# Reading an antibody interface on a Hoeflea GFA family protein

Target, a GFA family protein from Hoeflea (possibly one domain of it): MASRSIHLGGCLCGAIRFEARAPASNPHTCSCKMCQRHTGCPTSVWVDFPKDAVSWTGPGGAPSVYRSSDYSSRAFCQVCGSTLGAIDDQPTIALLVGCFDKPGRSDLVPVAHSYTGSRPKWWRIKVHSK

Starting binder, an antibody Fv: VH: EVQLQESGPSLVKPSQTLSLTCSVTGDSITNNAWSWIRKFPGNKLEYMGYILISGNTYYHPSLKSRISITRDTSKNQYYLQLNSVTTEDTATYYCARFPGEYWGQGTSVTVSS VL: DIVLTQSPATLSVTPGDSVSLSCRASQSIEKYLHWYQQKSHESPRLLIKYASTLLSGIPSRFSGSGSGTDFTLSINSVETEDFGMYFCQQGYNLGNTFGGGTKLEIK

Folding the sequences together gives this model.
């Protein structure tokens, strides 16, 4: 057990909070069209955790979901609308790094960049990769 | 250590407004969600509502027309107002920090003519 | 509203007995169920959060199990200080609710 394996975060209003008690896995950017529509951003940053490592600890319990495909649902706060992540049918949750209390931690630095060709051409943000 | 203390009147007349204060020490009221809970005669508990980190509130639907929860961050206090009380509002009122690890001692409120 | 049904309403036991208290939810609440003890003239005391996580300072004779709709609080070898009311509470959504309680009393 190590305290550095705990990530905390939540939505804008505080109704939905999470504790992720595992090392972050596969931190990455995504600019696919679904991620753009889901987040409203040309690029979003995601990180994976085992489902059983994530506890929803806020007064609103678990986030609301929208079934976005046959295999996954998009998670959001029903009170404030914040987008939190994607909950797969497989035992994985992907969380948006912008929801983390300490998004600057080294294990959240992207290791991959997906669908960069789908960005608007004027979107030229450089994201450091490990 | 986190401590909560309720204060307010022990007797309120029907149709009046019940006003209670929760004073918090050992934590900032902007760091968590804070709730009001009451216990009726007969040992039934009701979650009345809470104020979230953002200051947004959630109220039990049966109380939504009569309840207000507010806070004063400079005093580290949060408040309950319950309008138009009846004898059915007679209860012990508690303040608590989510998820329920810290409670005040409770204050007994009687609604009577 | 998510209704929590606790049974039995009253449980009469002798110190040293082991007991189980039931809480059933009207729909799945996953593991978002909490157990409280309340003795006469005291505030509720949180014993177990998220179905099975024992709070610091709570004796190890208390344990919780279950997920979905059926939950159990177990007390292994009841002690005299354990008598009182026990409540479950769900935190699955903002509309948090309590069960009706189980009174644990001396036989």
């Amino acid at each position: 057990m190590a305290s550095r394996s705990i990530h905390l975060g939540g939505c804008l209003c505080g109704a939905i909070r999470f504790e992720a008690r595992a090392p972050a896995s596969n931190p990455h950017t995504c600019s696919c069209k679904m991620c753009q529509r889901h987040t409203g951003c040309p690029t979003s940053v995601w990180v994976d955790f085992p489902k059983d490592a994530v506890s929803w600890t806020g007064p609103g319990g678990a986030p609301s979901v929208y079934r976005s495909s046959d295999y996954s649902s998009r998670a959001f706060c029903q009170v404030c609308g914040s987008t939190l992540g994607a909950i797969d049918d497989q035992p994985t949750i992907a969380l948006l790094v912008g929801c983390f209390d300490k998004p600057g931690r080294s294990d959240l630095v992207p290791v991959a960049h997906s669908y960069t060709g789908s960005r608007p051409k004027w979107w030229r943000i450089k994201v450091h990769s490990k | 250590e986190v401590q909560l203390q309720e204060s307010g009147p022990s007797l309120v007349k029907p149709s009046q407004t019940l006003s209670l204060t929760c004073s918090v020490t050992g934590d900032s009221i902007t760091n968590n969600a804070w709730s009001w809970i009451r216990k009726f005669p007969g040992n039934k508990l009701e979650y009345m509502g809470y104020i979230l980190i953002s200051g947004n509130t959630y109220y039990h639907p049966s109380l939504k027309s009569r309840i207000s929860i507010t806070r004063d961050t400079s005093k580290n206090q949060y408040y309950l107002q319950l309008n138009s009380v009846t004898t059915e509002d007679t209860a012990t009122y508690y303040c608590a920090r989510f998820p329920g690890e810290y409670w005040g001692q409770g204050t007994s409120v009687t609604v009577s003519s | 509203d998510i209704v929590l049904t606790q049974s039995p309403a009253t449980l009469s036991v002798t110190p040293g007995d082991s007991v189980s208290l039931s809480c059933r939810a009207s729909q799945s609440i996953e593991k978002y169920l909490h157990w409280y003890q309340q003795k006469s003239h005291e505030s509720p005391r949180l014993l177990i959060k998220y179905a099975s996580t024992l709070l610091s300072g709570i004796p190890s004779r208390f344990s919780g199990s279950g997920s979905g709709t059926d939950f159990t609080l177990s007390i292994n070898s009841v002690e005299t200080e354990d008598f009182g009311m026990y409540f479950c509470q769900q935190g699955y959504n903002l509309g948090n609710t309590f069960g009706g309680g189980t009174k644990l009393e001396i036989k």

The site consists of the target's strand residue W56 and three loop stretches: L12 to A15, T57 to A62, and Q78 with V79. Binder residues carry H: or L: for the heavy or light chain, and target residues have no prefix. Numbering is sequential along each chain.

At the start, H:A33, H:Y50, H:L52, H:F98 and L:L94 surround P59. CDR-H2 also reaches C13 to A15, while the light chain meets W56, T57, G60, A62 and V79.

All structures and outcomes here are computed, and none comes from a binding measurement. Each candidate is built on and compared with the incumbent, the best design so far.

## Around P59 and the C13 loop

Problem 1. H:I53, in CDR-H2, rests against G14. What would you expect from H:I53A?

Solution. Expect roughly unchanged binding in the model, so the incumbent stays. The alanine only grazes C13, and H:L52 loses its contact with P59. Glycine offers little surface to bury, so the isoleucine probably contributes little.

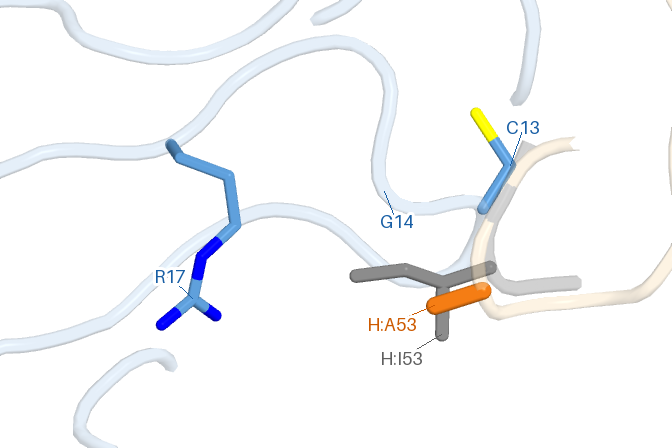
H:I53A near C13, G14 and R17, with the old side chain gray, the new one orange and target residues blue. Only one of the repeated predictions is pictured each time, with dashes for its possible hydrogen bonds; the description keeps to bonds found in a majority of the models.

Problem 2. L:G91, in CDR-L3, lightly brushes P59, G60 and G61. Does L:G91I strengthen or weaken the complex?

Solution. It is predicted to do neither, and is not kept. The isoleucine just reaches G61. There seems to be room for a side chain here, but little for it to grip.

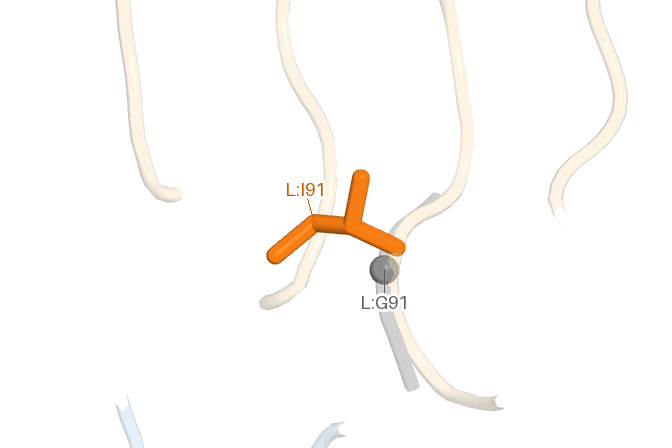
L:G91I, with no target residue close enough to be drawn.

Problem 3. H:F98, in CDR-H3, lies against T57, G58 and P59. Does H:F98D bring stronger binding than the incumbent's?

Solution. No, predicted binding weakens sharply, and the change is dropped. The model cannot place this binder with confidence. Aspartate likely fails because it removes a flat ring from the proline loop and puts a charge where no positive partner is evident.

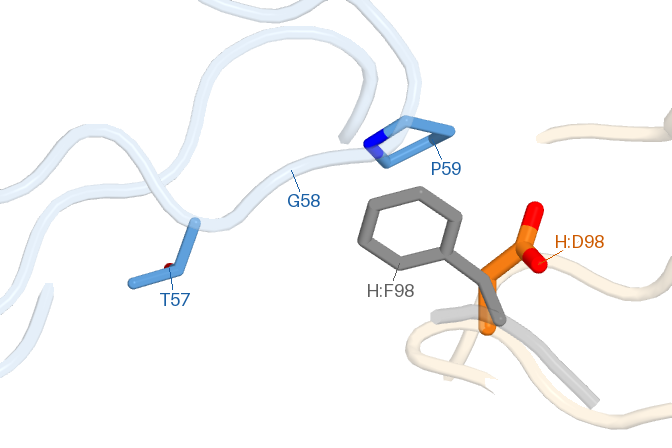
H:F98D beside T57, G58 and P59.

Problem 4. H:S54, in CDR-H2, sits against C13 and hydrogen-bonds to its backbone. Is the H:S54F variant going to bind worse?

Solution. No, about equally in the prediction, and the serine stays. The bonds to C13 disappear, as does the contact of H:L52 with P59. In exchange, the phenylalanine leans on L12, H:I53 reaches R17 and L:L94 reaches A15. The new packing may offset the losses.

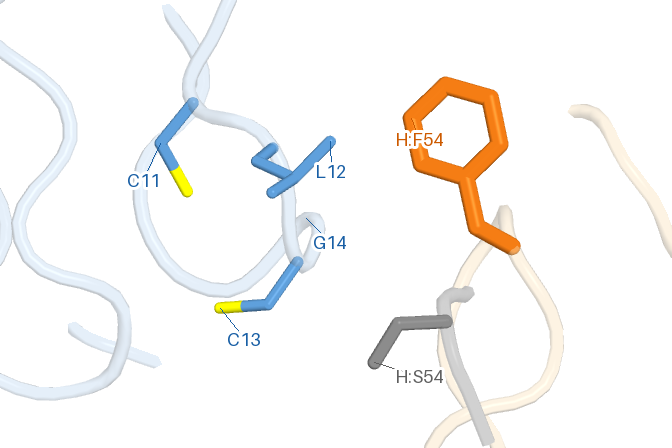
H:S54F beside C11, L12, C13 and G14.

Problem 5. H:L52 contacts A15 and P59, H:F98 covers T57 to P59, and L:Y32, in CDR-L1, meets W56 and A62. Does H:L52F + H:F98H + L:Y32H improve on the incumbent?

Solution. Yes, predicted binding improves, and this candidate becomes the incumbent. H:F52 spans C13, A15, P59 and V79. H:H98 stays against G58 and P59 and hydrogen-bonds to the T57 backbone, while L:H32 lies against W56 and G61. L:Y92 gains contact with A62, and H:I53 lets go of G14.

The larger ring at H:52 plausibly bridges the target's loops, and histidine at H:98 combines a flat face with a polar edge. Since the changes arrive together, none can take the credit alone.

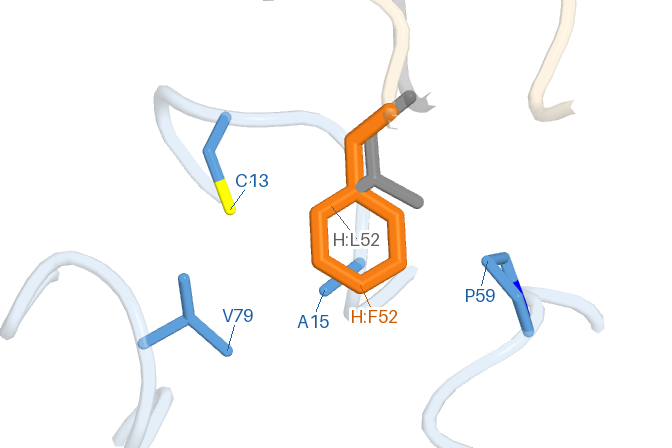
H:L52F among C13, A15, P59 and V79.

## The light-chain loops and CDR-H2

Problem 6. L:L55, in CDR-L2, has no lasting contact with the target. What would you expect from L:L55E?

Solution. Expect much the same computed binding, with no new incumbent. The glutamate also stays clear of the target, probably too far away for its charge to matter. L:L94 loses a contact with Q78 at no evident cost.

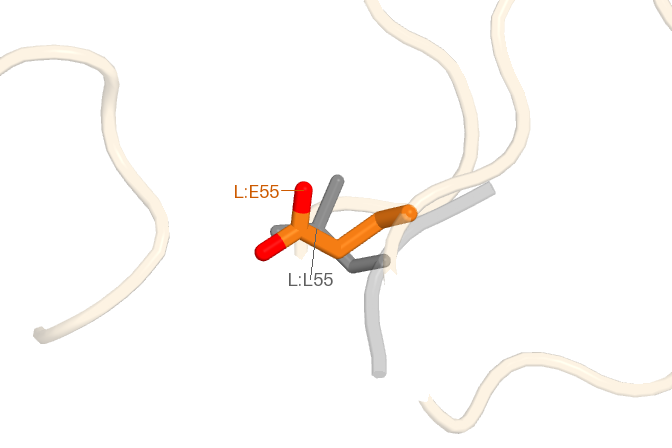
L:L55E, with no target residue near enough to show.

Problem 7. H:T57, in CDR-H2, makes no stable contact, L:G91 skims G60 and G61, and L:L94, in CDR-L3, rests on G60 and Q78. Does H:T57R + L:G91S + L:L94F strengthen or weaken the complex?

Solution. It weakens the predicted complex greatly and is discarded. No reliable arrangement of the partners emerges. Phenylalanine may fit poorly in the leucine's place, but the long, charged arginine could also be responsible. Size alone is an unlikely problem at L:91, which tolerates isoleucine in candidate 2.

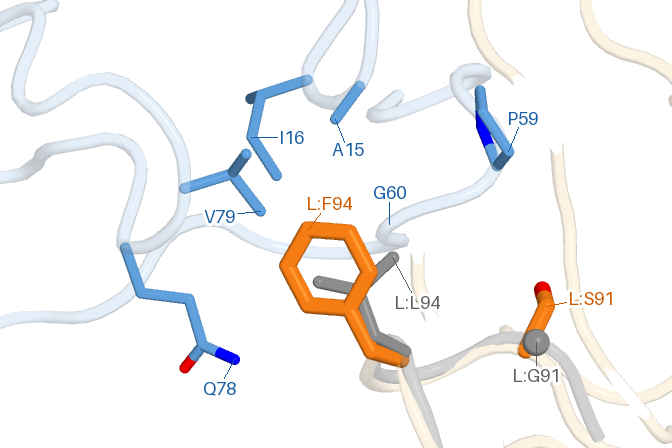
L:L94F and L:G91S, shown with A15, I16, P59, G60, Q78 and V79.

Problem 8. In CDR-H2, H:N56 grazes C13 and V79, H:T57 stays off the target, and H:Y58 grazes Q78. L:L94 contacts G60 and Q78. Does H:N56L + H:T57V + H:Y58S + L:L94V bring stronger binding?

Solution. No, modelled binding weakens, so the incumbent stands. H:L56 settles against V79 and C80, but neither H:V57 nor H:S58 holds a contact. L:V94 keeps only G60, and H:F52 loses C13. The shorter side chains at H:58 and L:94 leave Q78 uncovered, and the leucine may nudge H:F52 aside, though neither effect is isolated.

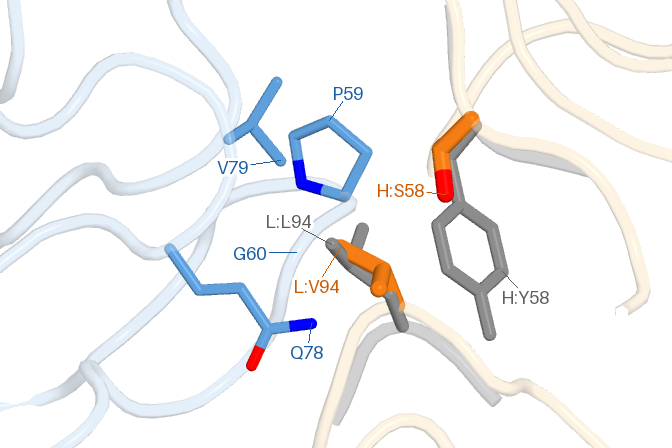
L:L94V and H:Y58S, shown with P59, G60, Q78 and V79.

Problem 9. H:F52 spans C13, A15, P59 and V79, and L:H32 meets W56 and G61. L:Y50, in CDR-L2, brushes W56 and T57, while L:N96, in CDR-L3, brushes P59. Is H:F52R + L:H32M + L:Y50I + L:N96L going to bind worse?

Solution. Yes, far worse by prediction, and it is set aside. The complex is too uncertain to read contacts from. Arginine in the largely nonpolar hollow around H:52 is a natural suspect, but the light chain also loses the rings nearest W56.

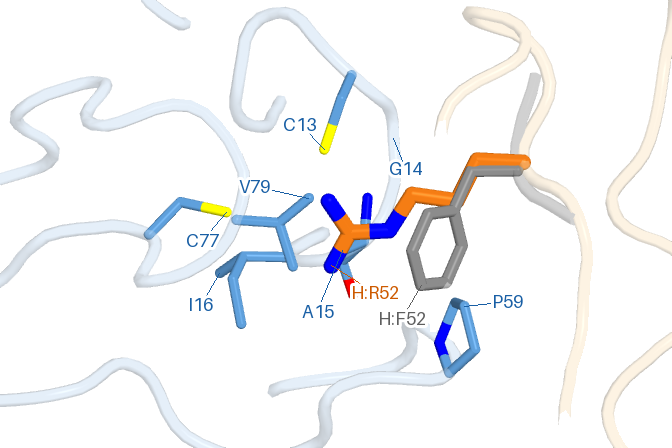
H:F52R laid onto the earlier design's pose, with C13, G14, A15, I16, P59, C77 and V79.

Problem 10. H:F52 occupies that same hollow. L:Y92, in CDR-L3, lies against A62 and shares a backbone hydrogen bond with it, and L:L94 contacts G60 and Q78. Does H:F52V + L:Y92K + L:L94N improve binding?

Solution. No, predicted binding declines steeply, and the incumbent remains. The model finds no convincing placement. Valine is probably too short to bridge the loops, while lysine and asparagine make two packing positions more polar. Any of these could contribute.

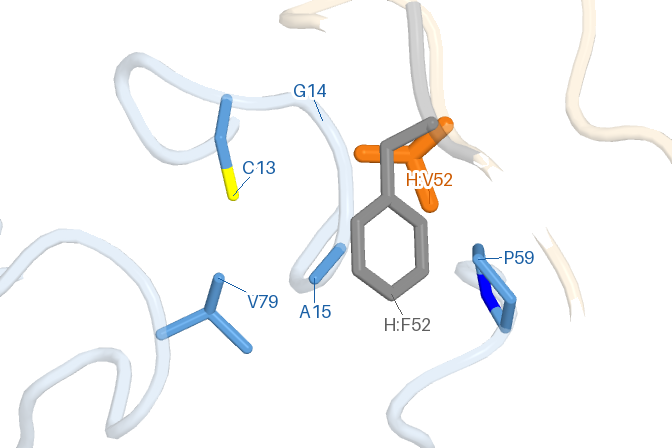
H:F52V superimposed on the earlier design's pose, with C13, G14, A15, P59 and V79.

## The V79 side of the site

Problem 11. H:N56 makes only glancing contact with C13 and V79. What would you expect from H:N56S alone?

Solution. Expect stronger binding in the model: this candidate becomes the incumbent. Serine brushes the same residues, so the contacts do not explain the gain. A smaller side chain may simply sit more easily here, which would also fit the poorer showing of the candidate containing H:N56L.

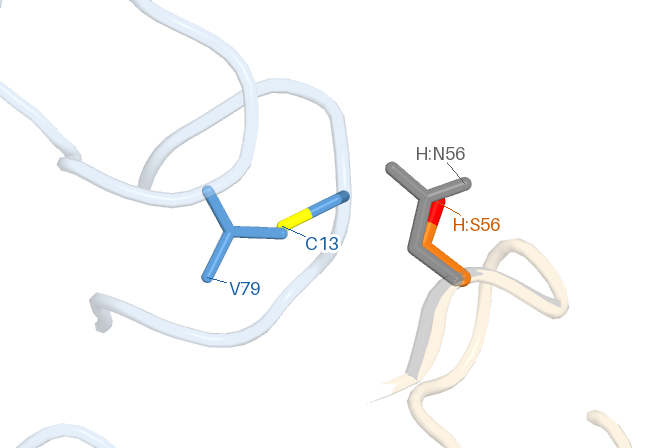
H:N56S beside C13 and V79.

Problem 12. H:T57 now grazes V79. L:Y50 skims W56 and T57, L:G91 skims G60 and G61, and L:L94 rests on G60 and Q78. Does H:T57E + L:Y50F + L:G91D + L:L94D strengthen or weaken the complex?

Solution. It is predicted to weaken it severely and is not adopted. No trustworthy bound structure results. Several acidic groups now face an uncharged patch, where shedding their water is likely costly. The individual shares, including that of the lost L:Y50 hydroxyl, are unknown.

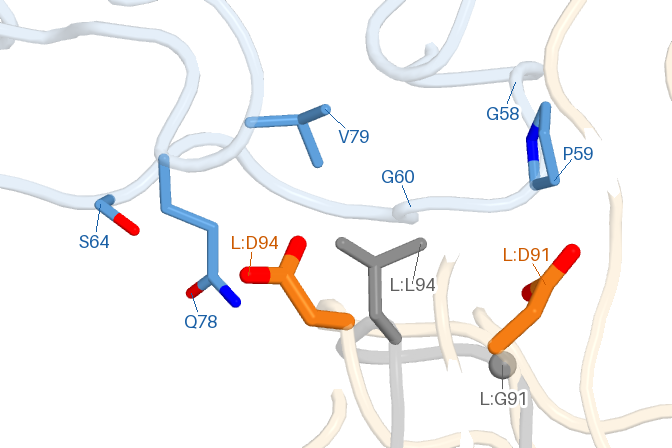
L:L94D and L:G91D laid onto the earlier design's pose, with G58, P59, G60, S64, Q78 and V79.

## The periphery of the binding loops

Problem 13. H:N31, in CDR-H1, has no consistent contact with the target. Does H:N31S bring stronger binding?

Solution. No, computed binding matches the incumbent's, and the asparagine stays. Serine makes no lasting contact either. Swapping small polar residues away from the target probably leaves the interface undisturbed.

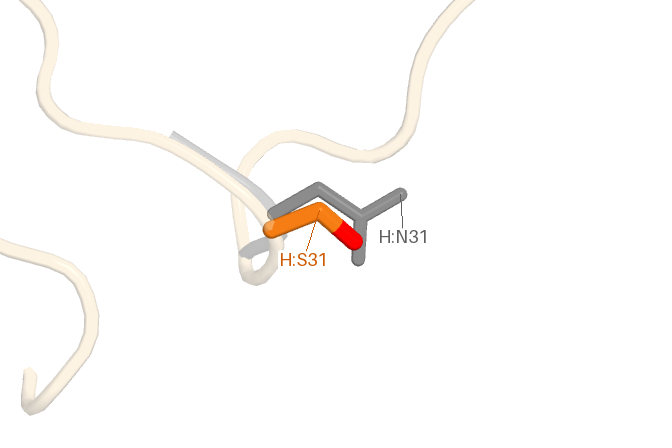
H:N31S, with no target residue within drawing range.

Problem 14. H:P99 follows H:H98 in CDR-H3 but does not itself engage the target. Is H:P99G going to bind worse?

Solution. No, it is predicted to bind about equally, and the incumbent is unchanged. Glycine also stays off the target. The loop apparently does not need proline's rigidity to present H:H98.

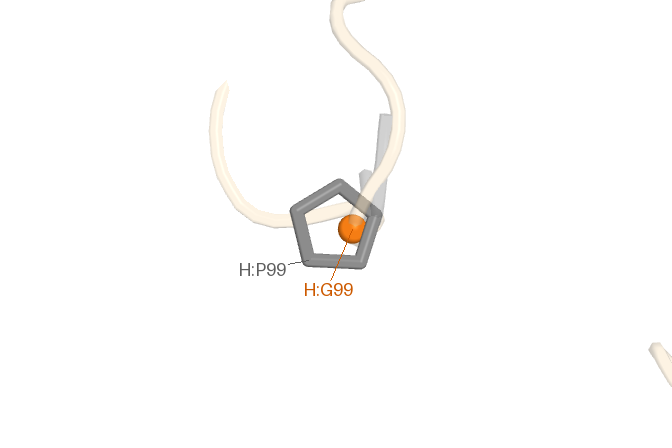
H:P99G, with no target residue close enough to appear.

Problem 15. H:I53 brushes C13, while H:W34 in CDR-H1, H:P99 and L:G95 in CDR-L3 have no firm contacts. Does H:W34Y + H:I53D + H:P99G + L:G95Q improve binding?

Solution. Yes, predicted binding improves, and all these changes pass into the new incumbent. H:D53 lightly meets C13 and G14, and the other new residues stay off the target. Their neighbours shift: H:F52 gains G14 and loses V79, L:L94 gains P59, and L:N96 hydrogen-bonds to the P59 backbone. H:S54 gives up its backbone-to-backbone bond with C13.

The benefit may therefore be indirect, through loops that settle differently around P59. H:P99G alone is neutral in candidate 14, but the other changes cannot be separated.

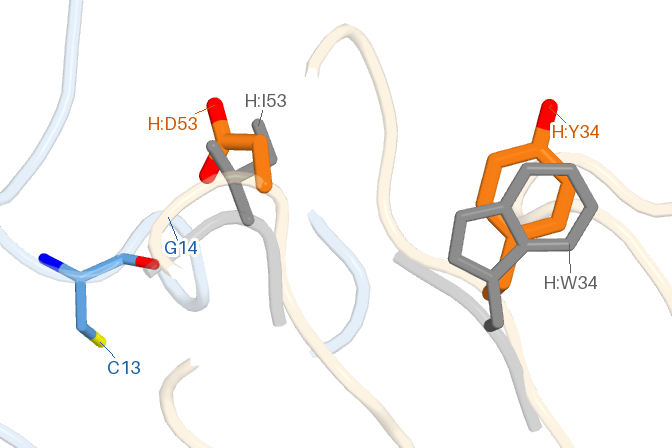
H:I53D and H:W34Y, shown with C13 and G14.

## The whole interface

Candidate 15 is the best design overall, carrying H:W34Y + H:L52F + H:I53D + H:N56S + H:F98H + H:P99G + L:Y32H + L:G95Q. It is predicted to bind far better than the starting binder, although its modelled interface is only moderately confident.

Final sequence: VH: EVQLQESGPSLVKPSQTLSLTCSVTGDSITNNAYSWIRKFPGNKLEYMGYIFDSGSTYYHPSLKSRISITRDTSKNQYYLQLNSVTTEDTATYYCARHGGEYWGQGTSVTVSS VL: DIVLTQSPATLSVTPGDSVSLSCRASQSIEKHLHWYQQKSHESPRLLIKYASTLLSGIPSRFSGSGSGTDFTLSINSVETEDFGMYFCQQGYNLQNTFGGGTKLEIK

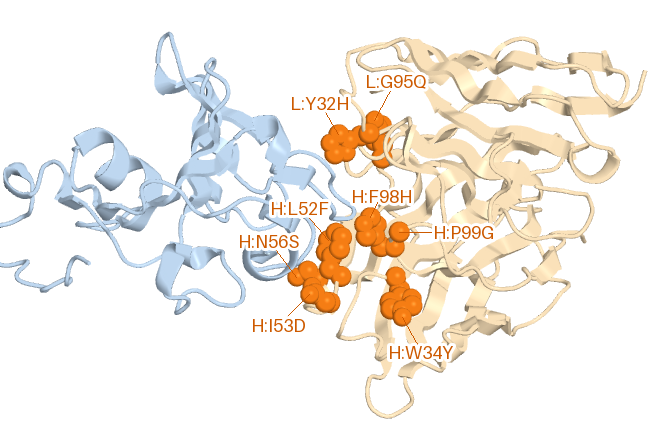
The whole final complex, with the target pale blue, the binder pale orange and side chains that differ from the start as orange spheres.

The predictions favor a snug, uncharged enclosure for P59, formed by H:A33, H:Y50, H:F52, H:H98 and L:L94. The best design has an aromatic ring at H:52 linking P59 to the C13 loop, a flat ring able to hydrogen-bond at H:98, and histidine at L:32 against W56. Leucine looks the safest choice at L:94: every candidate replacing it fares worse, though always alongside other changes.

Around this core, the favored design hydrogen-bonds to the target's backbone, through H:S54 to C13, H:H98 to T57, L:N96 to P59 and L:Y92 to A62. The H:S54 bond appears exchangeable for packing. A small serine is preferred at H:56, while H:31, H:53, H:99, L:55 and L:91 each tolerate a single change.

The clearest thing to avoid is aspartate at H:98. With less certainty, the predictions also argue against a charged or small residue at H:52, replacing H:T57, and clustering acids around G60 and V79. Charge appears acceptable at the edges, as at H:53 and L:55, while the centre favors rings and nonpolar packing.